Side-chain replacements in a nanobody against a Phyllobacterium phasin domain-containing protein

The starting design is a 125-residue nanobody that sits against a largely helical surface of its target, a phasin domain-containing protein from Phyllobacterium. All structures and binding effects here are computational predictions, and none was measured by experiment.

Target sequence, possibly one domain of the protein: MAIDWITTLQEQADFATQIAEDVNQTLDLPDLTPGQASRLYRTVEQGAQTFDRIIDEMEQHDLDVSLTAAAETIADVWTNLSVATANKVRVLQGLAPIEFPRSKDEA

Starting nanobody: EVQLVESGGGLVQPGGSLRLSCAASGFTFGSSYMSWVRQAPGKGLEWIGRISTDGSTFYNPSLKSLVTISRDNSKNTLYLQMNSLRAEDTATYYCARLMGNNMILPLVLQDDDYWGQGTTVTVSS

Here is the predicted structure of the unmutated complex.
């Protein structure tokens, strides 16, 4: 059975968007503890790792450039969540946030 | 007072099917969004999906082909139907009560009033 990658990526985008909304609401809690923020970070990392497996599967199928570009957009959502949650943990522990490269501008 | 009790787990062969149940008490089940999550041994928590009060569902798309979430508000019961099970679906499965529609908060807060003790599914030949 062939995989419908257009539908798969549309659903992955909808999922990542919903998770981002939920994560951002959770990051705004006034009484979030470092332990709770650490659980949030690990939960986001699990989601990011799951999507990385989707990308790996796509690479095995020589897919169209537009599908690959859409997948990169979704991956950026997960990366932004990982950065935000990691920095929340750092700030709650009394550390300065880490500045991460935001895009493909790394040398 | 609030309880969520999962049941229906066990040993199943690859390709098999299983239906899990979650019996809820101590809160107004029909007014709460509910969800299923799972945790494979040594792994983090993975969302399966959520179901609104009227039965509308939203799934983790990586699992959508394997699962169907339903609810029976007259019985205060949440269901997870799983089909075509694989070894990687071996996990402890939890039902969770959501705060509003946020799928993350119950997992982060680890509030026992918002998720159950889980039921273990083992997929092995």
């Amino acid at each position: 059975m062939a995989i419908d990658w257009i539908t798969t990526l549309q659903e992955q985008a909808d999922f990542a968007t919903q998770i981002a909304e939920d994560v951002n609401q959770t990051l705004d809690l006034p009484d979030l503890t470092p332990g709770q923020a650490s659980r949030l970070y690990r939960t986001v990392e699990q989601g990011a790792q799951t999507f990385d497996r989707i990308i790996d599967e796509m690479e095995q199928h020589d897919l169209d450039v537009s599908l690959t570009a859409a997948a990169e957009t979704i991956a950026d959502v997960w990366t932004n969540l990982s950065v935000a949650t990691a920095n929340k943990v750092r700030v709650l522990q009394g550390l300065a946030p880490i500045e991460f490269p935001r895009s493909k501008d790394e040398a | 007072e609030v309880q969520l009790v999962e049941s229906g787990g066990g040993l199943v062969q690859p390709g098999g099917s299983l239906r899990l149940s979650c019996a809820a008490s101590g809160f107004t089940f029909g007014s709460s969004y509910m969800s299923w999550v799972r945790q494979a041994p040594g792994k983090g928590l993975e969302w399966i999906g959520r179901i609104s009060t009227d039965g509308s569902t939203f799934y983790n798309p990586s699992l959508k082909s394997l699962v169907t979430i339903s609810r029976d508000n007259s019985k205060n019961t949440l269901y997870l139907q799983m089909n075509s099970l694989r070894a990687e679906d071996t996990a402890t499965y939890y039902c969770a009560r959501l705060m509003g529609n946020n799928m993350i908060l119950p997992l982060v807060l680890q509030d026992d009033d918002y998720w159950g003790q889980g039921t273990t599914v083992t997929v092995s030949s």

Numbering runs sequentially along each chain, with no antibody scheme. In the binder's CDR3 loop, N102, M103 and I104 gather around target D22, L105 lies against target T26 and L29, and V108 and Q110 reach target R39. Binder W47, F58, N60 and P61 surround target F15, and binder K64 forms a salt bridge with target E11. Each round makes replacements in the binder and is compared with the parent sequence, the best design so far.

1. Problem: What happens with F58W in CDR2 and I104R in CDR3? Solution: The design ranks worse, and the parent sequence stays. W58 keeps the contacts with target F15 and Q18. Binder I104 packs against target I19, D22 and V23, whereas R104 meets Q18, forms a salt bridge with E21 and makes a backbone hydrogen bond to D22. The pose shifts, and binder N102 loses its contacts. Removing a hydrophobic anchor may outweigh the new salt bridge, although neither replacement is tested alone.

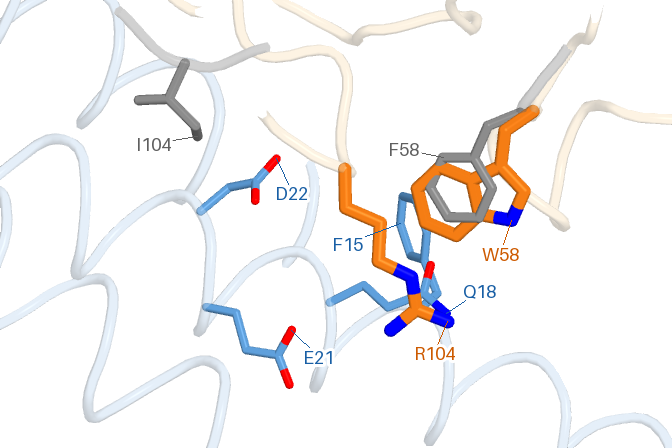
I104R and F58W with target F15, Q18, E21 and D22, with the old binder laid onto the new pose, old side chains gray, new ones orange and target residues blue. These views use one predicted model apiece and draw its polar contacts as dashes; a bond that most other predictions lack is treated as absent in the text.

2. Problem: How does the binder fare with S31D in CDR1 and M103A in CDR3? Solution: It is predicted to bind worse, so neither is kept. Binder position 31 has no stable contact before or after. A103 retains the backbone hydrogen bond to target D22 but loses methionine's packing on target Q18, suggesting that a methyl group is too short here.

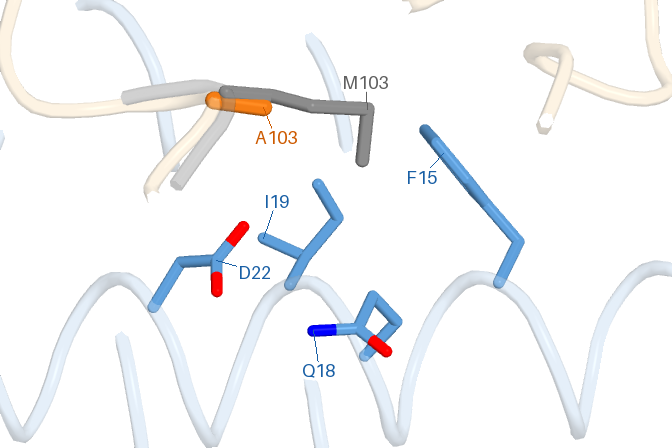
M103A beside target F15, Q18, I19 and D22.

3. Problem: What follows from R50Y in CDR2 and Q110T in CDR3? Solution: The pair underperforms in silico and is dropped. Binder R50 only grazes target Q18, and Y50 finds no lasting contact. Binder Q110 packs against target R39 and hydrogen-bonds to it, while the shorter T110 hardly reaches it. Binder N102 also loses its bond to the backbone of target D22. Lost reach at 110 is one plausible cause.

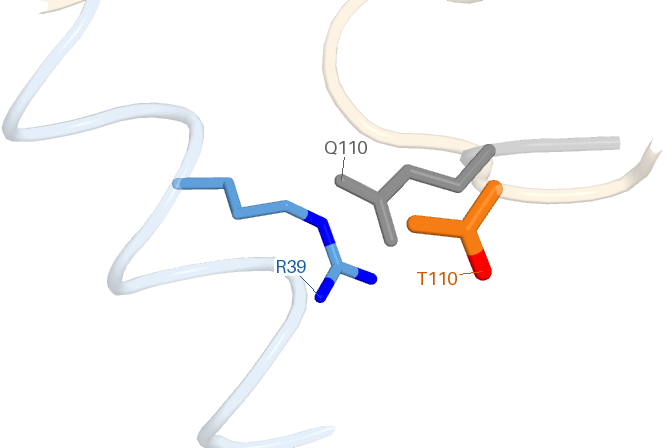
Q110T beside target R39.

4. Problem: What if F58L is combined with L105W in CDR3? Solution: The design is less likely to bind, by the model, and the parent sequence stands. L58 exchanges packing on target F15 and Q18 for a faint touch on Q18. W105 keeps target L29, but both it and binder V108 lose target T26. Thinner packing at either site could account for the result.

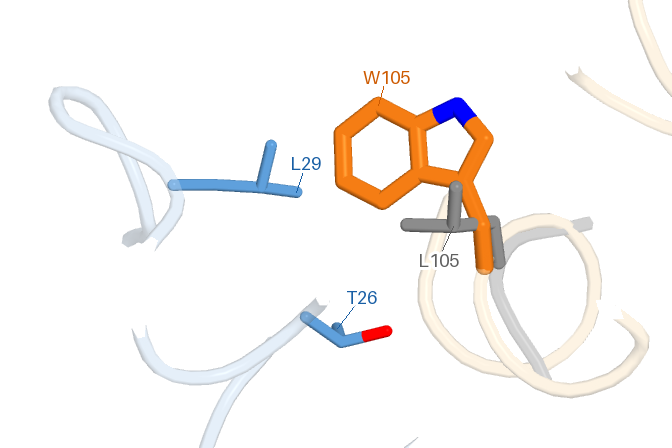
L105W with target T26 and L29.

5. Problem: What does I104L do alone? Solution: It ranks about the same, and the parent sequence keeps I104. Leucine covers target I19, D22 and V23 as isoleucine does, and also reaches L40. This mostly hydrophobic patch seems to accept either isomer, with no evident benefit from the added contact.

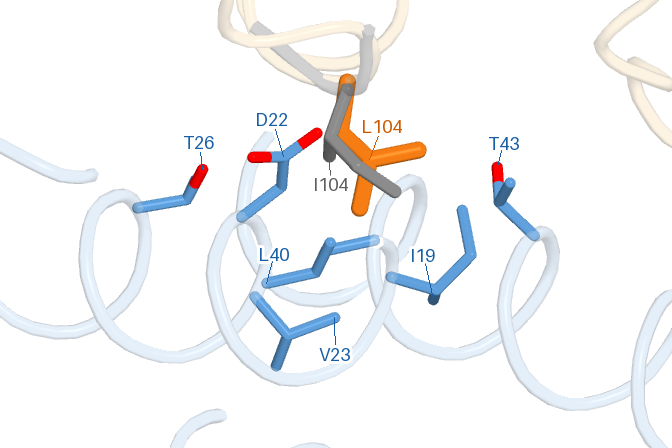
I104L among target I19, D22, V23, T26, L40 and T43.

6. Problem: How do N102D and V108A, both in CDR3, affect the design? Solution: Predicted binding is about unchanged, and neither is adopted. D102 gives up the hydrogen bonds to target D22 and Q25. A108 keeps target Q36 but loses T26, L40 and the backbone bond to R39. Binder L109 gains a backbone bond to target R39, which may compensate in part, but the contacts do not fully explain the tolerance.

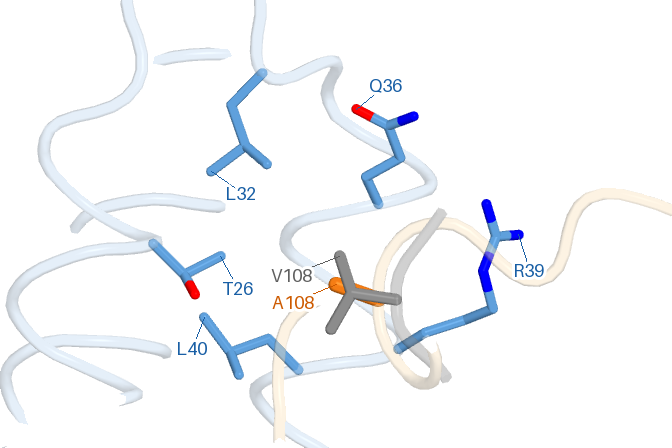
V108A with target T26, L32, Q36, R39 and L40.

7. Problem: What is the effect of M103I by itself? Solution: The design ranks better and becomes the parent sequence. I103 keeps the packing on target Q18 and the backbone bond to target D22, and adds target I19. A compact, branched hydrophobic side chain probably suits that nonpolar neighbour. The gain comes even though binder G44, S62 and N102 lose hydrogen bonds to target Q46, Q12 and D22, respectively.

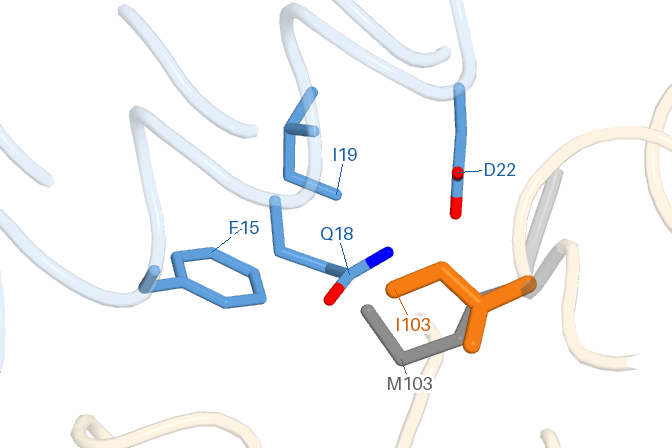
M103I beside target F15, Q18, I19 and D22.

8. Problem: What comes of L98D and Q110L in CDR3? Solution: The pair outperforms the parent sequence in silico, and both are carried forward. Binder position 98 has no stable target contact in either form. L110 packs on target R39 as glutamine does, perhaps suiting the aliphatic stretch of the arginine. Binder S62 regains its bond to target Q12, while binder L105 loses target T26. The credit cannot be assigned to either replacement.

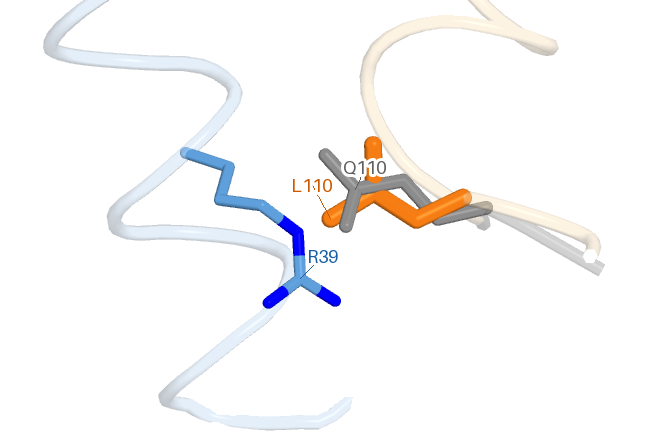
Q110L beside target R39.

9. Problem: How does the design respond to N102K and V108Y? Solution: It is predicted to bind far worse, and both are discarded. K102 loses the hydrogen bond to target Q25 and only brushes D22. Binder V108 nestles against target T26, Q36 and L40, but Y108 has just a glancing contact with target R39. The ring may be too large for that space, though the lysine could share the blame.

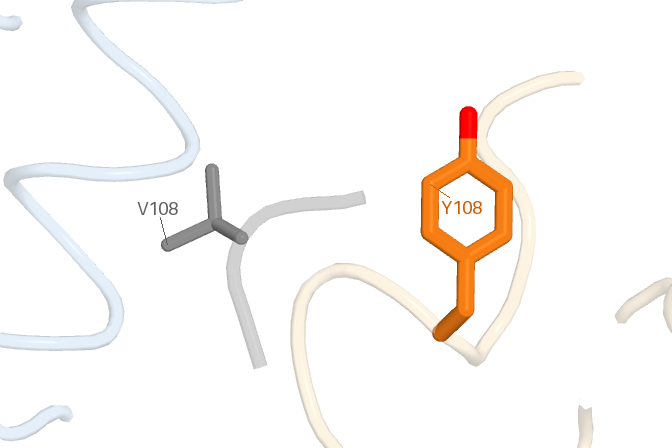
V108Y, with the old binder laid onto the new pose and no target residue near enough to draw.

10. Problem: What happens when N101K and I103F enter CDR3 together? Solution: The design ranks far worse, leaving the parent sequence in place. Binder position 101 skims target D22 either way. F103 keeps target I19 and the backbone bond to D22 and adds F15 and Q18, while binder N102 gains hydrogen bonds to target D22 and T26. These contacts do not explain the drop, and they show that a busier interface need not rank better.

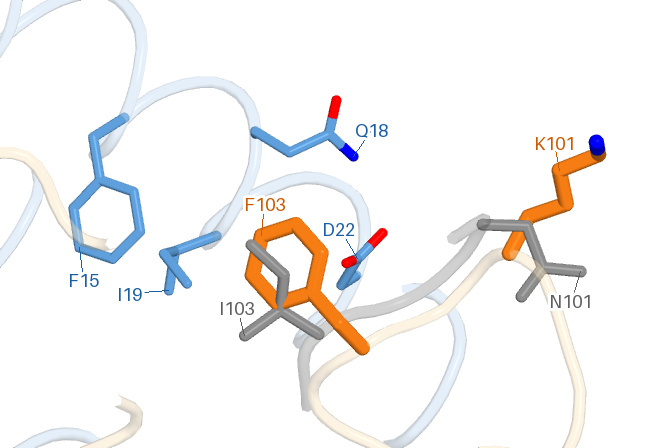
I103F and N101K with target F15, Q18, I19 and D22.

11. Problem: Where do F58K and V108Q leave the binder? Solution: By the model it is less likely to bind, so neither is retained. Binder F58 only lightly touches target F15 in this parent sequence, and K58 hydrogen-bonds to target Q18. Q108 loses valine's packing on target T26, Q36 and L40, and binder I104 and L105 pick up contacts toward target F15, Q18 and I19. A longer, polar side chain probably fits poorly at 108, although its effect is not isolated.

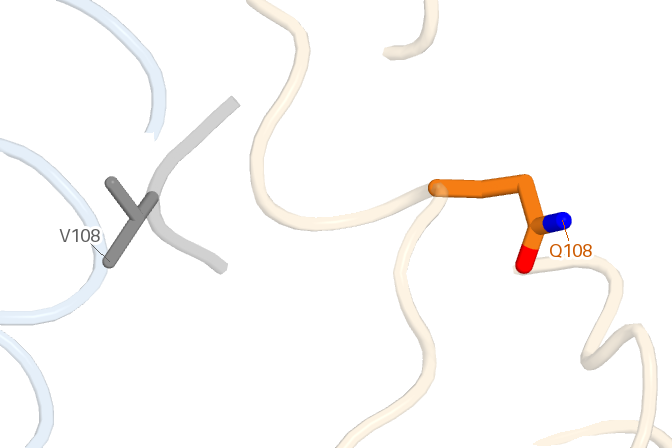
V108Q, with the old binder overlaid on the new pose and no target residue close enough to show.

12. Problem: What does I103D do on its own? Solution: It underperforms by a wide margin in silico and is rejected. D103 loses both the packing on target I19 and the backbone bond to target D22, and scarcely meets target Q18. A likely reason is that a carboxylate offers little hydrophobic surface and is repelled by the acidic D22.

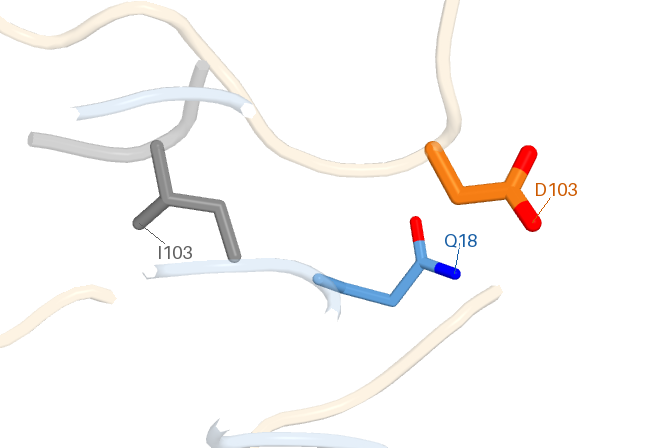
I103D near target Q18, with the old binder laid onto the new pose.

13. Problem: How does I103Y compare with the parent sequence? Solution: It ranks worse, and I103 stays. Y103 loses target I19 and the backbone bond to target D22, which it now only grazes. Binder N102 also loses its bond to target Q25. Together with round 10, this suggests that an aromatic ring is harder to accommodate here than isoleucine.

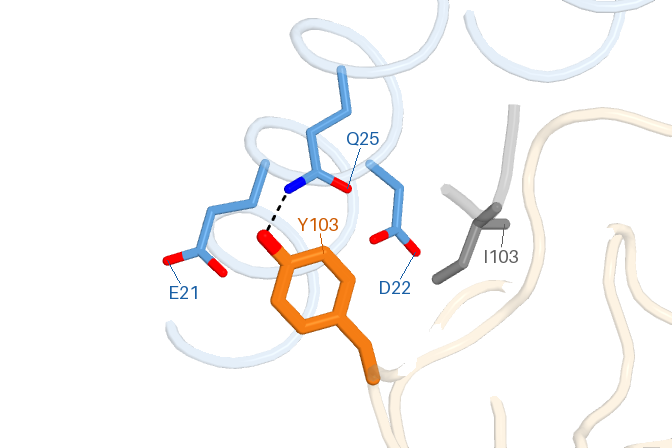
I103Y near target E21, D22 and Q25, with the old binder overlaid on the new pose.

14. Problem: What results from pairing S31D with N101K? Solution: The design is predicted to bind better and becomes the parent sequence. D31 makes no stable contact, and K101 lightly touches target Q18 as well as D22. Lysine might be drawn to that acidic surface, but the contacts do not establish a cause. Both replacements appear in earlier losing pairs, which points toward M103A and I103F as the liabilities in rounds 2 and 10.

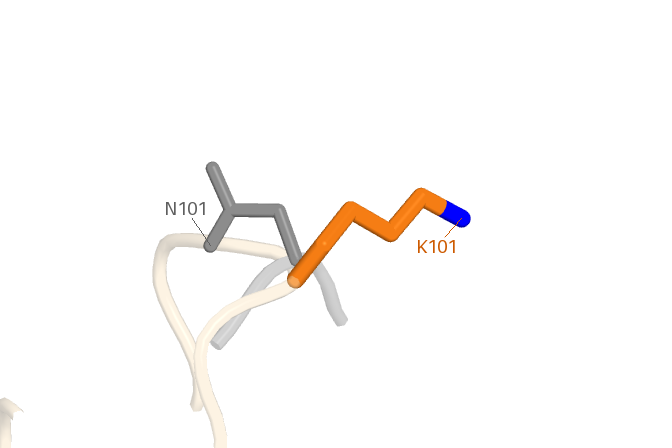
N101K, with no target residue near enough to draw.

15. Problem: What do I104F and V108L do together? Solution: The design is far less likely to bind, by the model, and is set aside. F104 keeps target I19, D22 and V23 and extends to L40 and T43. L108 keeps target T26 and L40 but loses Q36 and the backbone bond to R39. Both larger side chains meet target L40, so crowding is possible, though their effects cannot be separated.

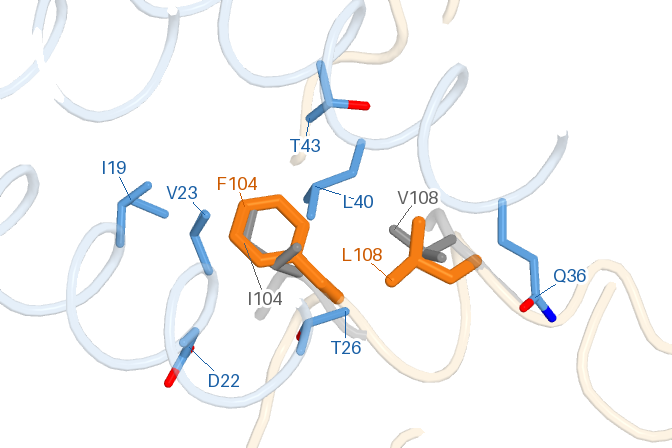
I104F and V108L among target I19, D22, V23, T26, Q36, L40 and T43.

16. Problem: What is the outcome of I103P with L110F? Solution: The design ranks far worse, and the parent sequence is unchanged. In the parent sequence, binder I103 engages target I19 and D22, and binder L110 rests on target R39. The variant cannot be placed reliably, so its contacts are unknown. Proline lacks a backbone NH and restricts loop shape, which could disrupt the bond to target D22, but F110 may also contribute.

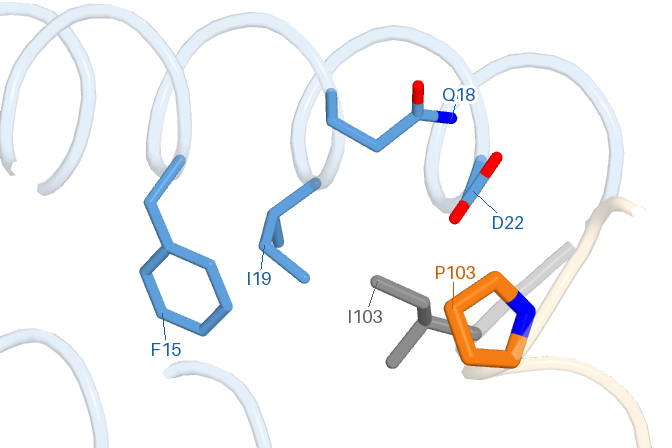
I103P with target F15, Q18, I19 and D22.

The best design overall comes from round 14 and carries S31D, L98D, N101K, M103I and Q110L. It ranks far better than the start, and its interface is predicted with confidence.

Final nanobody: EVQLVESGGGLVQPGGSLRLSCAASGFTFGDSYMSWVRQAPGKGLEWIGRISTDGSTFYNPSLKSLVTISRDNSKNTLYLQMNSLRAEDTATYYCARDMGKNIILPLVLLDDDYWGQGTTVTVSS

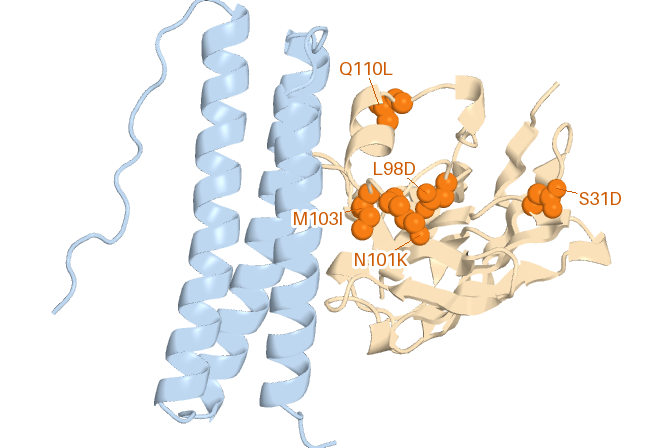
The whole final complex, with the target pale blue, the binder pale orange and side chains that differ from the start shown as orange spheres.

Against this target, the predictions favor a CDR3 that presents compact aliphatic side chains. Isoleucine at binder 103 has the clearest support, packing on target I19 while making a backbone bond to D22. Binder 104 takes isoleucine or leucine against target I19, D22 and V23. Valine at binder 108 fits target T26, Q36 and L40, with alanine tolerated in one pairing. Leucine at binder 110, against target R39, is favored together with binder D98, and binder D31 and K101 are likewise supported only as a pair.

Around this core, binder N102 hydrogen-bonds to target D22 and Q25, though round 6 suggests these bonds can be spared. Framework W47, N60 and P61 cover target F15, while binder S62 and K64 engage target Q12 and E11, and binder E46 meets target Q46 and T50. None of these framework positions is varied, so their preferences are untested.

The predictions argue against aspartate or tyrosine at binder 103 and, on paired evidence, against alanine, phenylalanine or proline there. Paired rounds also caution against arginine or phenylalanine at 104 and side chains larger than valine at 108. At these positions, fit appears to matter more than added contacts.